# Mutations in a minibinder against RimM

The target was ribosome maturation factor RimM from Alphaproteobacteria.

Target sequence: MVAPGAKVLAGVITAAHGIKGEVKLRSFTGDPEAIASYGPLITARGESLEIEKLRAQKEGFIAVLKGVRDRNRAETLKGAELFLERAQLPEPEGDEVYLADLIGVTAVSASGEKFGTVIAVPNYGAGDLLEIRRDGVKETVLVPFAEDYVPRIDLEKAELTLDLPETYLDDGVPDDQ

Starting binder sequence: EVKLKKFLKKLEENGYEYNVKKFPGGVVISLKEKDGQLEIPLLPFNAFAEEPDERDRKEFDDVIDLLYKIYIEQ

The two are predicted to dock like this:
Amino acid sequence: MVAPGAKVLAGVITAAHGIKGEVKLRSFTGDPEAIASYGPLITARGESLEIEKLRAQKEGFIAVLKGVRDRNRAETLKGAELFLERAQLPEPEGDEVYLADLIGVTAVSASGEKFGTVIAVPNYGAGDLLEIRRDGVKETVLVPFAEDYVPRIDLEKAELTLDLPETYLDDGVPDDQ
Amino acid sequence: EVKLKKFLKKLEENGYEYNVKKFPGGVVISLKEKDGQLEIPLLPFNAFAEEPDERDRKEFDDVIDLLYKIYIEQ
Repeated sequence: MVAPGAKVLAGVITAAHGIKGEVKLRSFTGDPEAIASYGPLITARGESLEIEKLRAQKEGFIAVLKGVRDRNRAETLKGAELFLERAQLPEPEGDEVYLADLIGVTAVSASGEKFGTVIAVPNYGAGDLLEIRRDGVKETVLVPFAEDYVPRIDLEKAELTLDLPETYLDDGVPDDQ
Repeated sequence: EVKLKKFLKKLEENGYEYNVKKFPGGVVISLKEKDGQLEIPLLPFNAFAEEPDERDRKEFDDVIDLLYKIYIEQ
């Protein structure tokens, strides 16, 4: 389950393609082809676009957009950012009732120390994630909902155990920021 | 990743407030906007890979170049 109100950049129209109104499209979703199935895509100006057909290219896709039938119209869409709300992304892949029960659960380390609280179970198209808020920290942490990272779940105690590498929270961006 | 770091530095210089969330399946960049947050998923990029696949590296760099054009060069 994803947080309401979050806007996600799902793709960008990079060029017009041909003379019949097709466009080249770059997808940012975890399953790139599924961008055509998440519902209406909204541009920065509030225009609603629907993908009718999508075909893979070596890099990205060629898309047929509903109502876009000539190159002049397609050219006007060059550079258009295509947004979704988080709610349009896939519902959690696991048992929906079970995953919803995870919201509010305390996440603890292998030693039993509190790590944080699960606040959402988003899925950006590449599998379920636990979104965890830590006390006193503004930014949340994403942890794959998989046995390697979440070896134990005890819903009666409202607790789950995380097994994360020590470097999990390290900033992987070089120091000269 | 040099291109990601460069992009993030330019975001900061242009007044964007951002956060980067890394996980084994990728990266999500969050930008603070006046109407809420914009999330930019960069998948399928393994943020923890010891030796990134050459195809994955090129794909990531290409996406970062696109984002740079959108948010920096406008």

All structures and mutation effects described here were computed, and none was measured experimentally.

1. Mutating binder Glu39 to Phe was predicted to weaken binding greatly relative to the starting design, which remained the reference. From the third strand, Glu39 had formed a salt bridge with target Arg86, a hydrogen bond to target Tyr124 and backbone hydrogen bonds with target Lys7 and Leu9. The variant could not be placed reliably on the target. A phenyl ring can make neither polar side-chain interaction, which probably contributed to the loss.

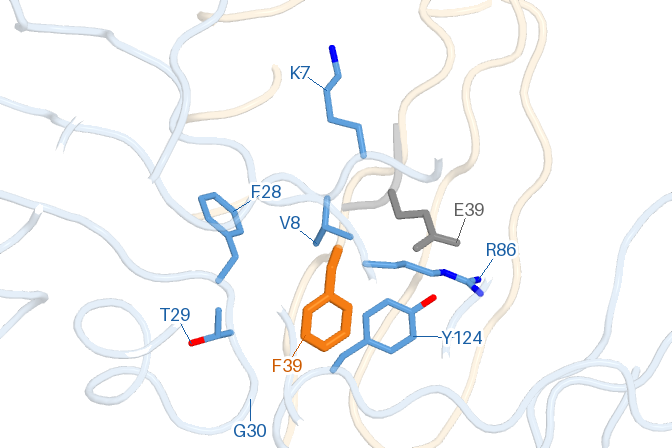
Binder Glu39 (gray) to Phe (orange), overlaid on the reference pose, with target residues in blue, including Lys7, Arg86 and Tyr124. Only one of the repeated predictions is pictured each time, with dashes for its possible hydrogen bonds; the discussion ignores those that don't recur across predictions.

2. Changing Glu33 to Tyr in the binder's second strand left predicted binding about the same. The salt bridge to target Lys7 disappeared, and tyrosine found no lasting partner. Binder Pro41 also lost contact with target Phe28, as did binder Lys58 with target Glu59. The bridge to Lys7 therefore seemed dispensable, although the mutation was not kept.

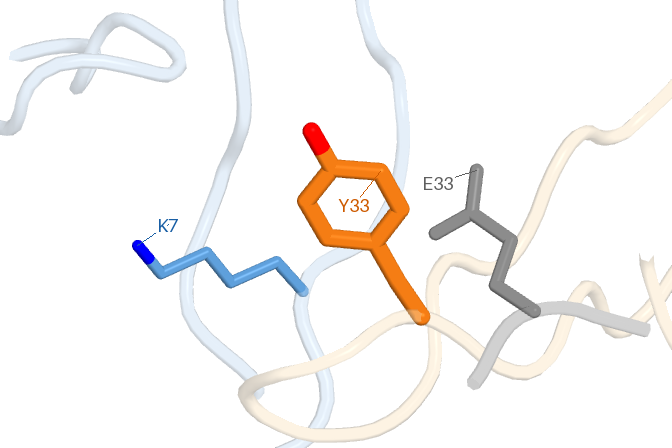
Binder Glu33 to Tyr, shown with target Lys7.

3. The variant with Lys5 to Arg, in the binder's first helix, scored about level with the reference and was set aside. Lysine had rested against target Val173, whereas arginine lay against the neighboring Pro174. This target loop appeared to accept either long, positive side chain.

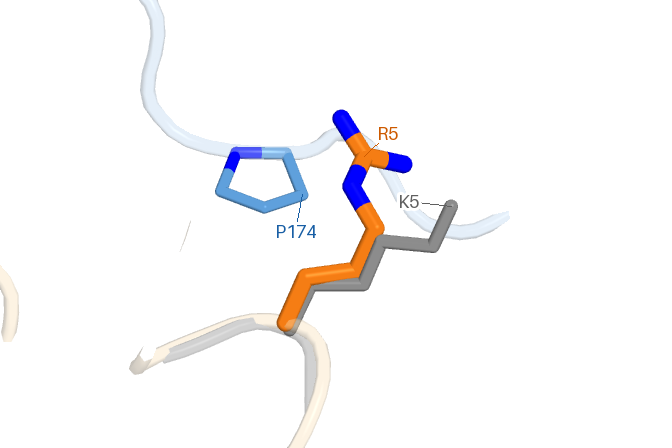
Binder Lys5 to Arg beside target Pro174, with the earlier binder overlaid on the variant's pose.

4. With binder Lys21 to Thr, the modelled interaction became much weaker, and the reference was unchanged. This first-strand lysine had formed a salt bridge with target Glu131, hydrogen-bonded to target Thr140 and packed against both Thr140 and Leu142. No dependable binding pose emerged for the variant. Short, branched threonine probably could not reproduce lysine's combination of reach, packing and polar contacts.

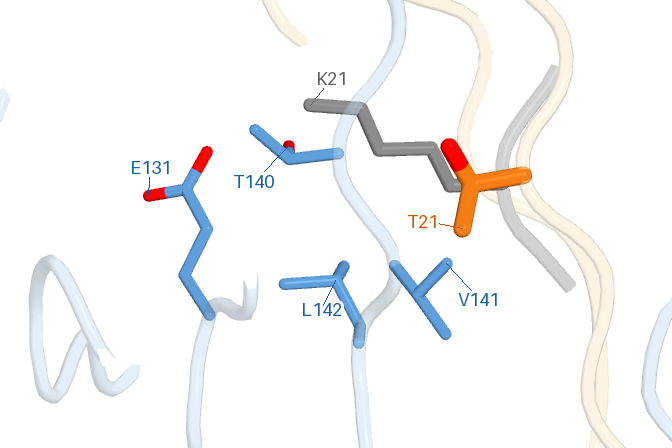
Binder Lys21 to Thr, overlaid on the reference pose, with target Glu131, Thr140 and Leu142.

5. The binder mutations Val28 to Met and Pro41 to Ile were together predicted to impair binding severely and were dropped. Val28, in the second strand, had touched target Tyr124 and Leu142, while Pro41, in the third, had sat among target Val8, Phe28 and Tyr124. The variant's placement was uncertain. Larger side chains may have crowded the area around Tyr124, or losing proline may have altered the backbone, but neither mutation was tested alone.

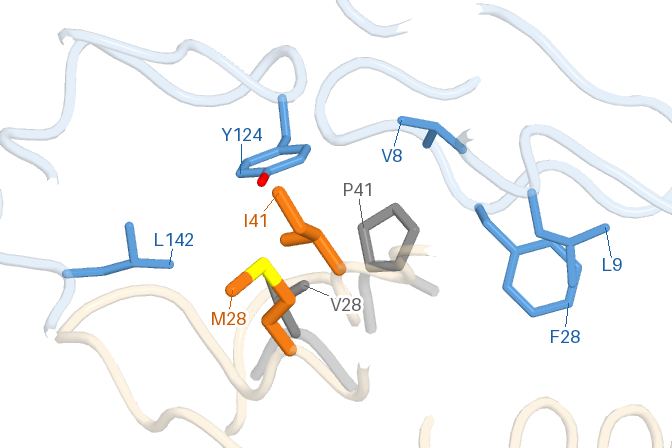
Binder Val28 to Met and Pro41 to Ile, overlaid on the reference pose, with target Val8, Phe28, Tyr124 and Leu142.

6. A variant combining Lys58 to His and Leu67 to Phe in the binder's second helix was predicted to bind worse and was not retained. Lys58 had paired with target Glu59, and Leu67 had packed against target Phe28. The new complex was too uncertain for its contacts to be read. A rigid ring at position 67 may have fitted poorly beside Phe28, though a cost from the largely uncharged histidine could not be excluded.

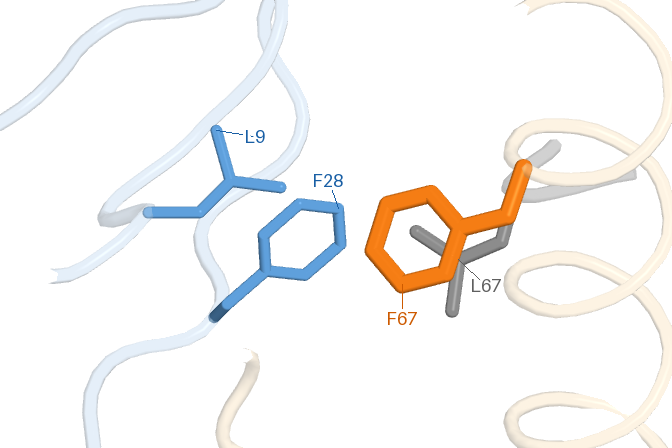
Binder Leu67 to Phe, shown with target Leu9 and Phe28.

7. Binder Phe23 to Met together with Leu38 to Ile was predicted to strengthen binding greatly, and this variant became the reference. In the first strand, Met23 kept the contact with target Leu142 and exchanged target Leu129 for Pro144. In the third, Ile38 still touched target Lys7 and Phe83 but no longer Val8 or Leu9. Binder Phe45 also gained a contact with target Asp31. Flexible methionine may have followed the nonpolar surface better, and beta-branched isoleucine generally suits strands, but their contributions could not be separated.

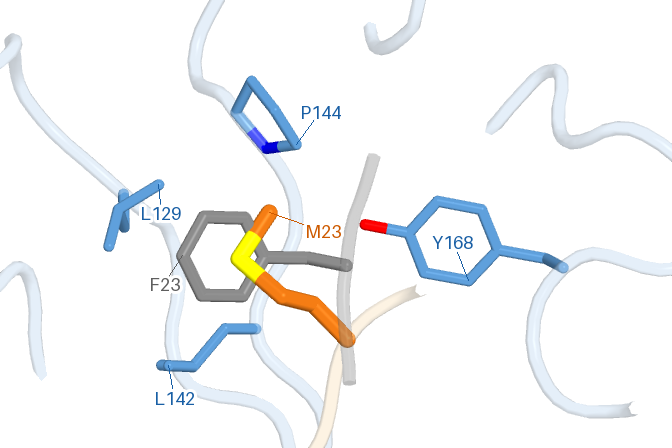
Binder Phe23 to Met, shown with target Leu129, Leu142, Pro144 and Tyr168.

8. The variant carrying binder Lys21 to Val and Ile38 to Tyr scored far below the new reference and was discarded. In that reference, Lys21 hydrogen-bonded to target Tyr124, formed a salt bridge with Glu131 and lay against Leu142, while Ile38 touched target Lys7 and Phe83. Modelling gave no trustworthy arrangement for the variant. The earlier threonine result suggested that losing lysine could account for the decline, leaving the effect of tyrosine unknown.

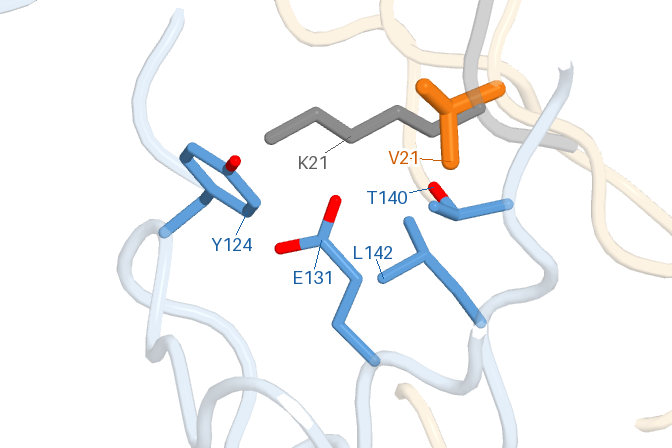
Binder Lys21 to Val, shown with target Tyr124, Glu131, Thr140 and Leu142.

9. Mutating Val63 to Lys in the binder's second helix was predicted to improve binding, and the mutation joined the reference. Valine had only packed against target Phe28. Lysine preserved that contact and added a hydrogen bond to the backbone of target Ser27. Its advantage plausibly came from a hydrocarbon stem that could cover the ring while the amino group reached a polar partner. Elsewhere, binder Tyr71 gained packing with target Glu81, and binder Pro41 lost its contact with Phe28.

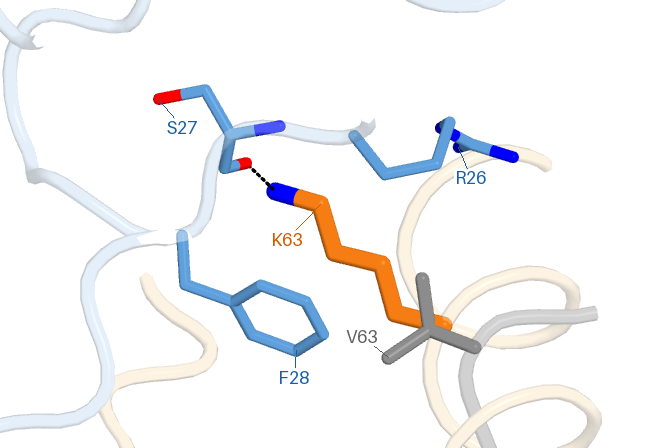
Binder Val63 to Lys, shown with target Arg26, Ser27 and Phe28.

10. Binder Lys58 to Arg, in the same helix, made little difference to predicted binding and was not adopted. Although still positive, arginine did not maintain lysine's salt bridge with target Glu59 or any other stable target contact. That bridge apparently contributed little, making its loss a less likely explanation for variant 6.

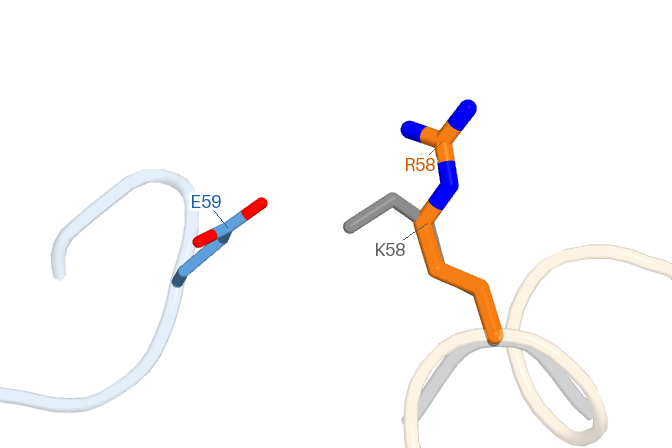
Binder Lys58 to Arg, shown with target Glu59.

11. After Gln37 to Glu in the binder's third strand, the modelled interaction was about as strong as before, and glutamine was retained. Both residues hydrogen-bonded through their backbone to the backbone of target Lys7. Such strand pairing does not directly involve the side chain, which probably explained the tolerance of a new charge.

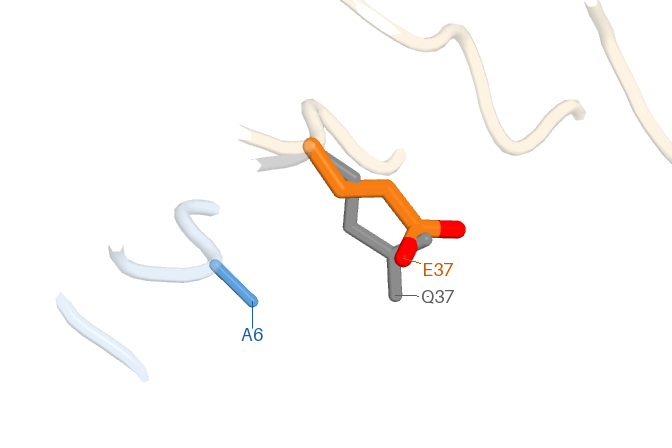
Binder Gln37 to Glu, shown with target Ala6.

12. With Asn19 to Ser and Lys21 to Arg in its first strand, the binder was predicted to bind much worse, so neither mutation was kept. Asn19 had only grazed target Lys138, and serine made no persistent contact. Arg21 retained the salt bridge with target Glu131 and the packing against Leu142 but lost the hydrogen bond to Tyr124. Binder Glu39 gained a contact with target Val8. The result suggested that lysine's particular shape and hydrogen bonding mattered beyond its charge, although serine may have shared responsibility.

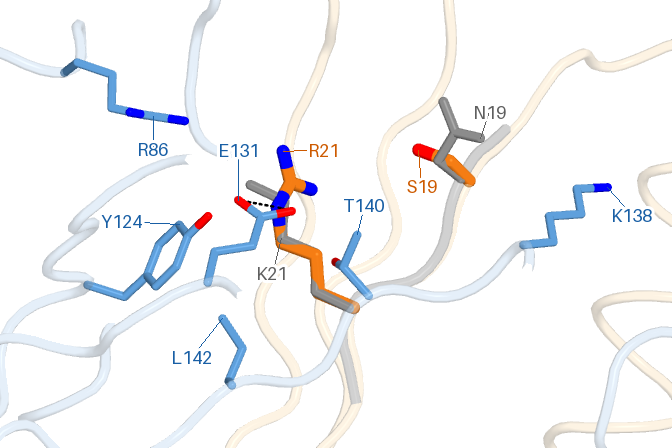
Binder Asn19 to Ser and Lys21 to Arg, shown with target Tyr124, Glu131, Lys138 and Leu142.

13. The variant with Glu59 to Asp and Leu67 to Met in the binder's second helix scored above the reference and replaced it. The shorter Asp59 preserved the salt bridge with target Arg26, while Met67 kept the contact with target Phe28 and also reached Leu9. Binder Pro41 gained contacts with those same two nonpolar residues, and binder Phe48 met target Ala146, although binder Leu66 lost contact with Phe28. Better hydrophobic packing was a plausible cause, but neither mutation could be credited alone.

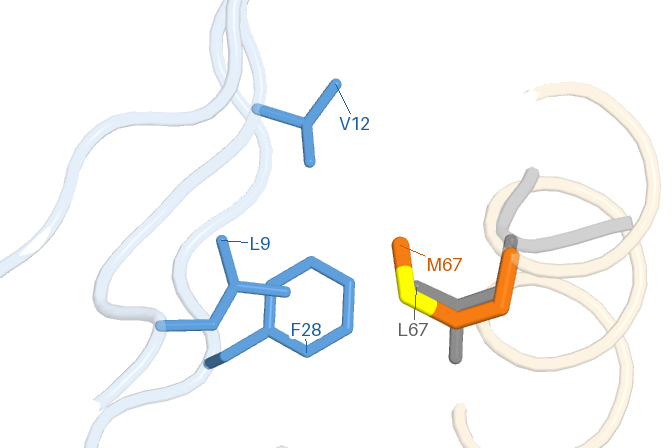
Binder Leu67 to Met, shown with target Leu9, Val12 and Phe28.

14. Combining binder Glu39 to Val with Lys63 to Gln was predicted to weaken binding sharply, and both were rejected. Val39 kept the backbone pairing with target Lys7 and Leu9 and touched Val8, but lost the hydrogen bond and packing with Tyr124. Gln63 stayed against target Phe28 without bonding to Ser27. Among other shifts, binder Lys21 lost its own hydrogen bond to Tyr124, and binder Ile40 and Pro41 lost contact with target Phe28 and Leu9, respectively. Strand pairing apparently could not compensate for these losses, though each mutation's share remained unresolved.

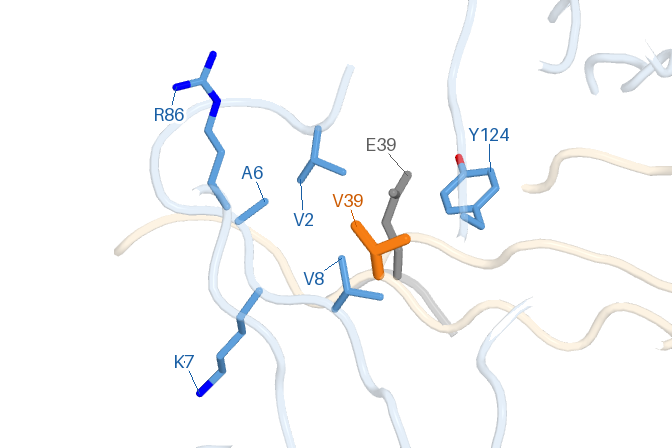
Binder Glu39 to Val, shown with target Lys7, Val8, Arg86 and Tyr124.

15. Changing Glu1 to Met at the binder's amino terminus left the modelled interaction essentially unchanged, and the reference stood. Glutamate had been near the similarly charged target Asp171, while methionine had no consistent target contact. Any repulsion between these loop residues was probably too weak for its removal to matter.

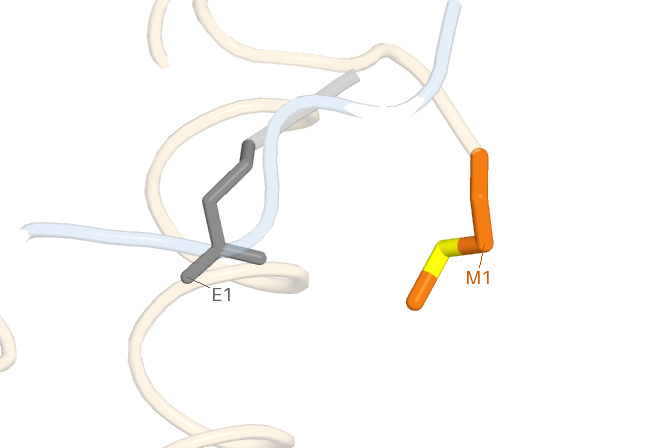
Binder Glu1 to Met, with the earlier binder overlaid on the variant's pose and no target residue near enough to draw.

16. A variant with binder Gln37 to Val and Met67 to Ile scored about the same as the reference and was not carried forward. Val37 maintained the backbone hydrogen bond with target Lys7, as glutamate had. Ile67 touched target Phe28 but not Leu9, and packing was also lost between binder Pro41 and target Leu9 and between binder Tyr71 and target Glu81. Unless the mutations offset each other, the extra Leu9 contacts were not essential to the gain in variant 13.

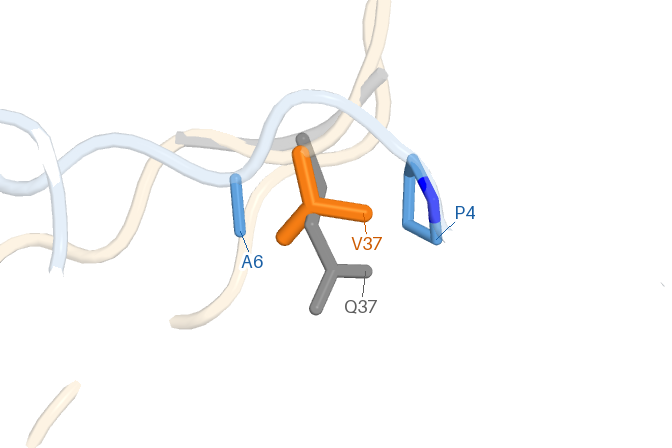
Binder Gln37 to Val, shown with target Pro4 and Ala6.

The best design overall was variant 13, which carried Phe23 to Met, Leu38 to Ile, Glu59 to Asp, Val63 to Lys and Leu67 to Met. It was predicted to bind far better than the starting design, and its interface was modelled with confidence.

Final binder sequence: EVKLKKFLKKLEENGYEYNVKKMPGGVVISLKEKDGQIEIPLLPFNAFAEEPDERDRKDFDDKIDLMYKIYIEQ

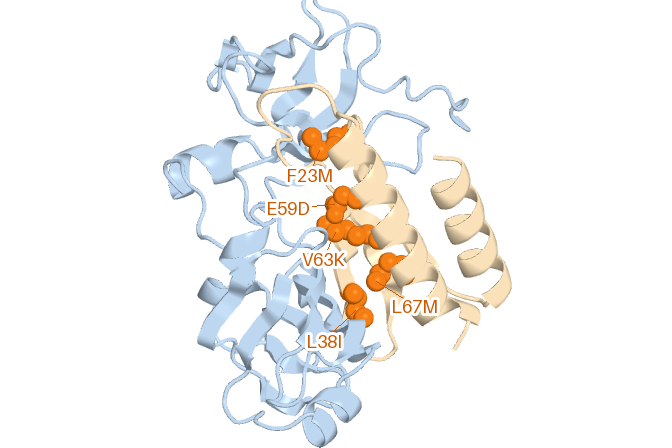
The final complex, with the target in pale blue, the binder in pale orange and the side chains that differ from the start as orange spheres.

Overall, the predictions favored a binder whose strands paired with the target backbone at Lys7 and Leu9 and at Thr140 and Leu142. On those strands they favored Lys21, reaching target Glu131 and Tyr124, and Glu39, also hydrogen-bonded to Tyr124. The preferred nonpolar binder residues were Met23 and Ile38, tested as a pair, with compact Val28 and Pro41 beside target Tyr124. Along the binder's second helix, the predictions favored Lys63 spanning target Phe28 and the Ser27 backbone, an acidic residue at 59 facing target Arg26, and a nonaromatic hydrophobic residue such as Met or Ile at 67.

Binder positions 1, 5, 33 and 37 tolerated the replacements tried, as did position 58 with arginine. The predictions argued against shortening Lys21 or making position 39 hydrophobic. On the less direct evidence of paired mutations, they also disfavored arginine at 21, enlarging positions 28 and 41 together, and an aromatic ring at 67.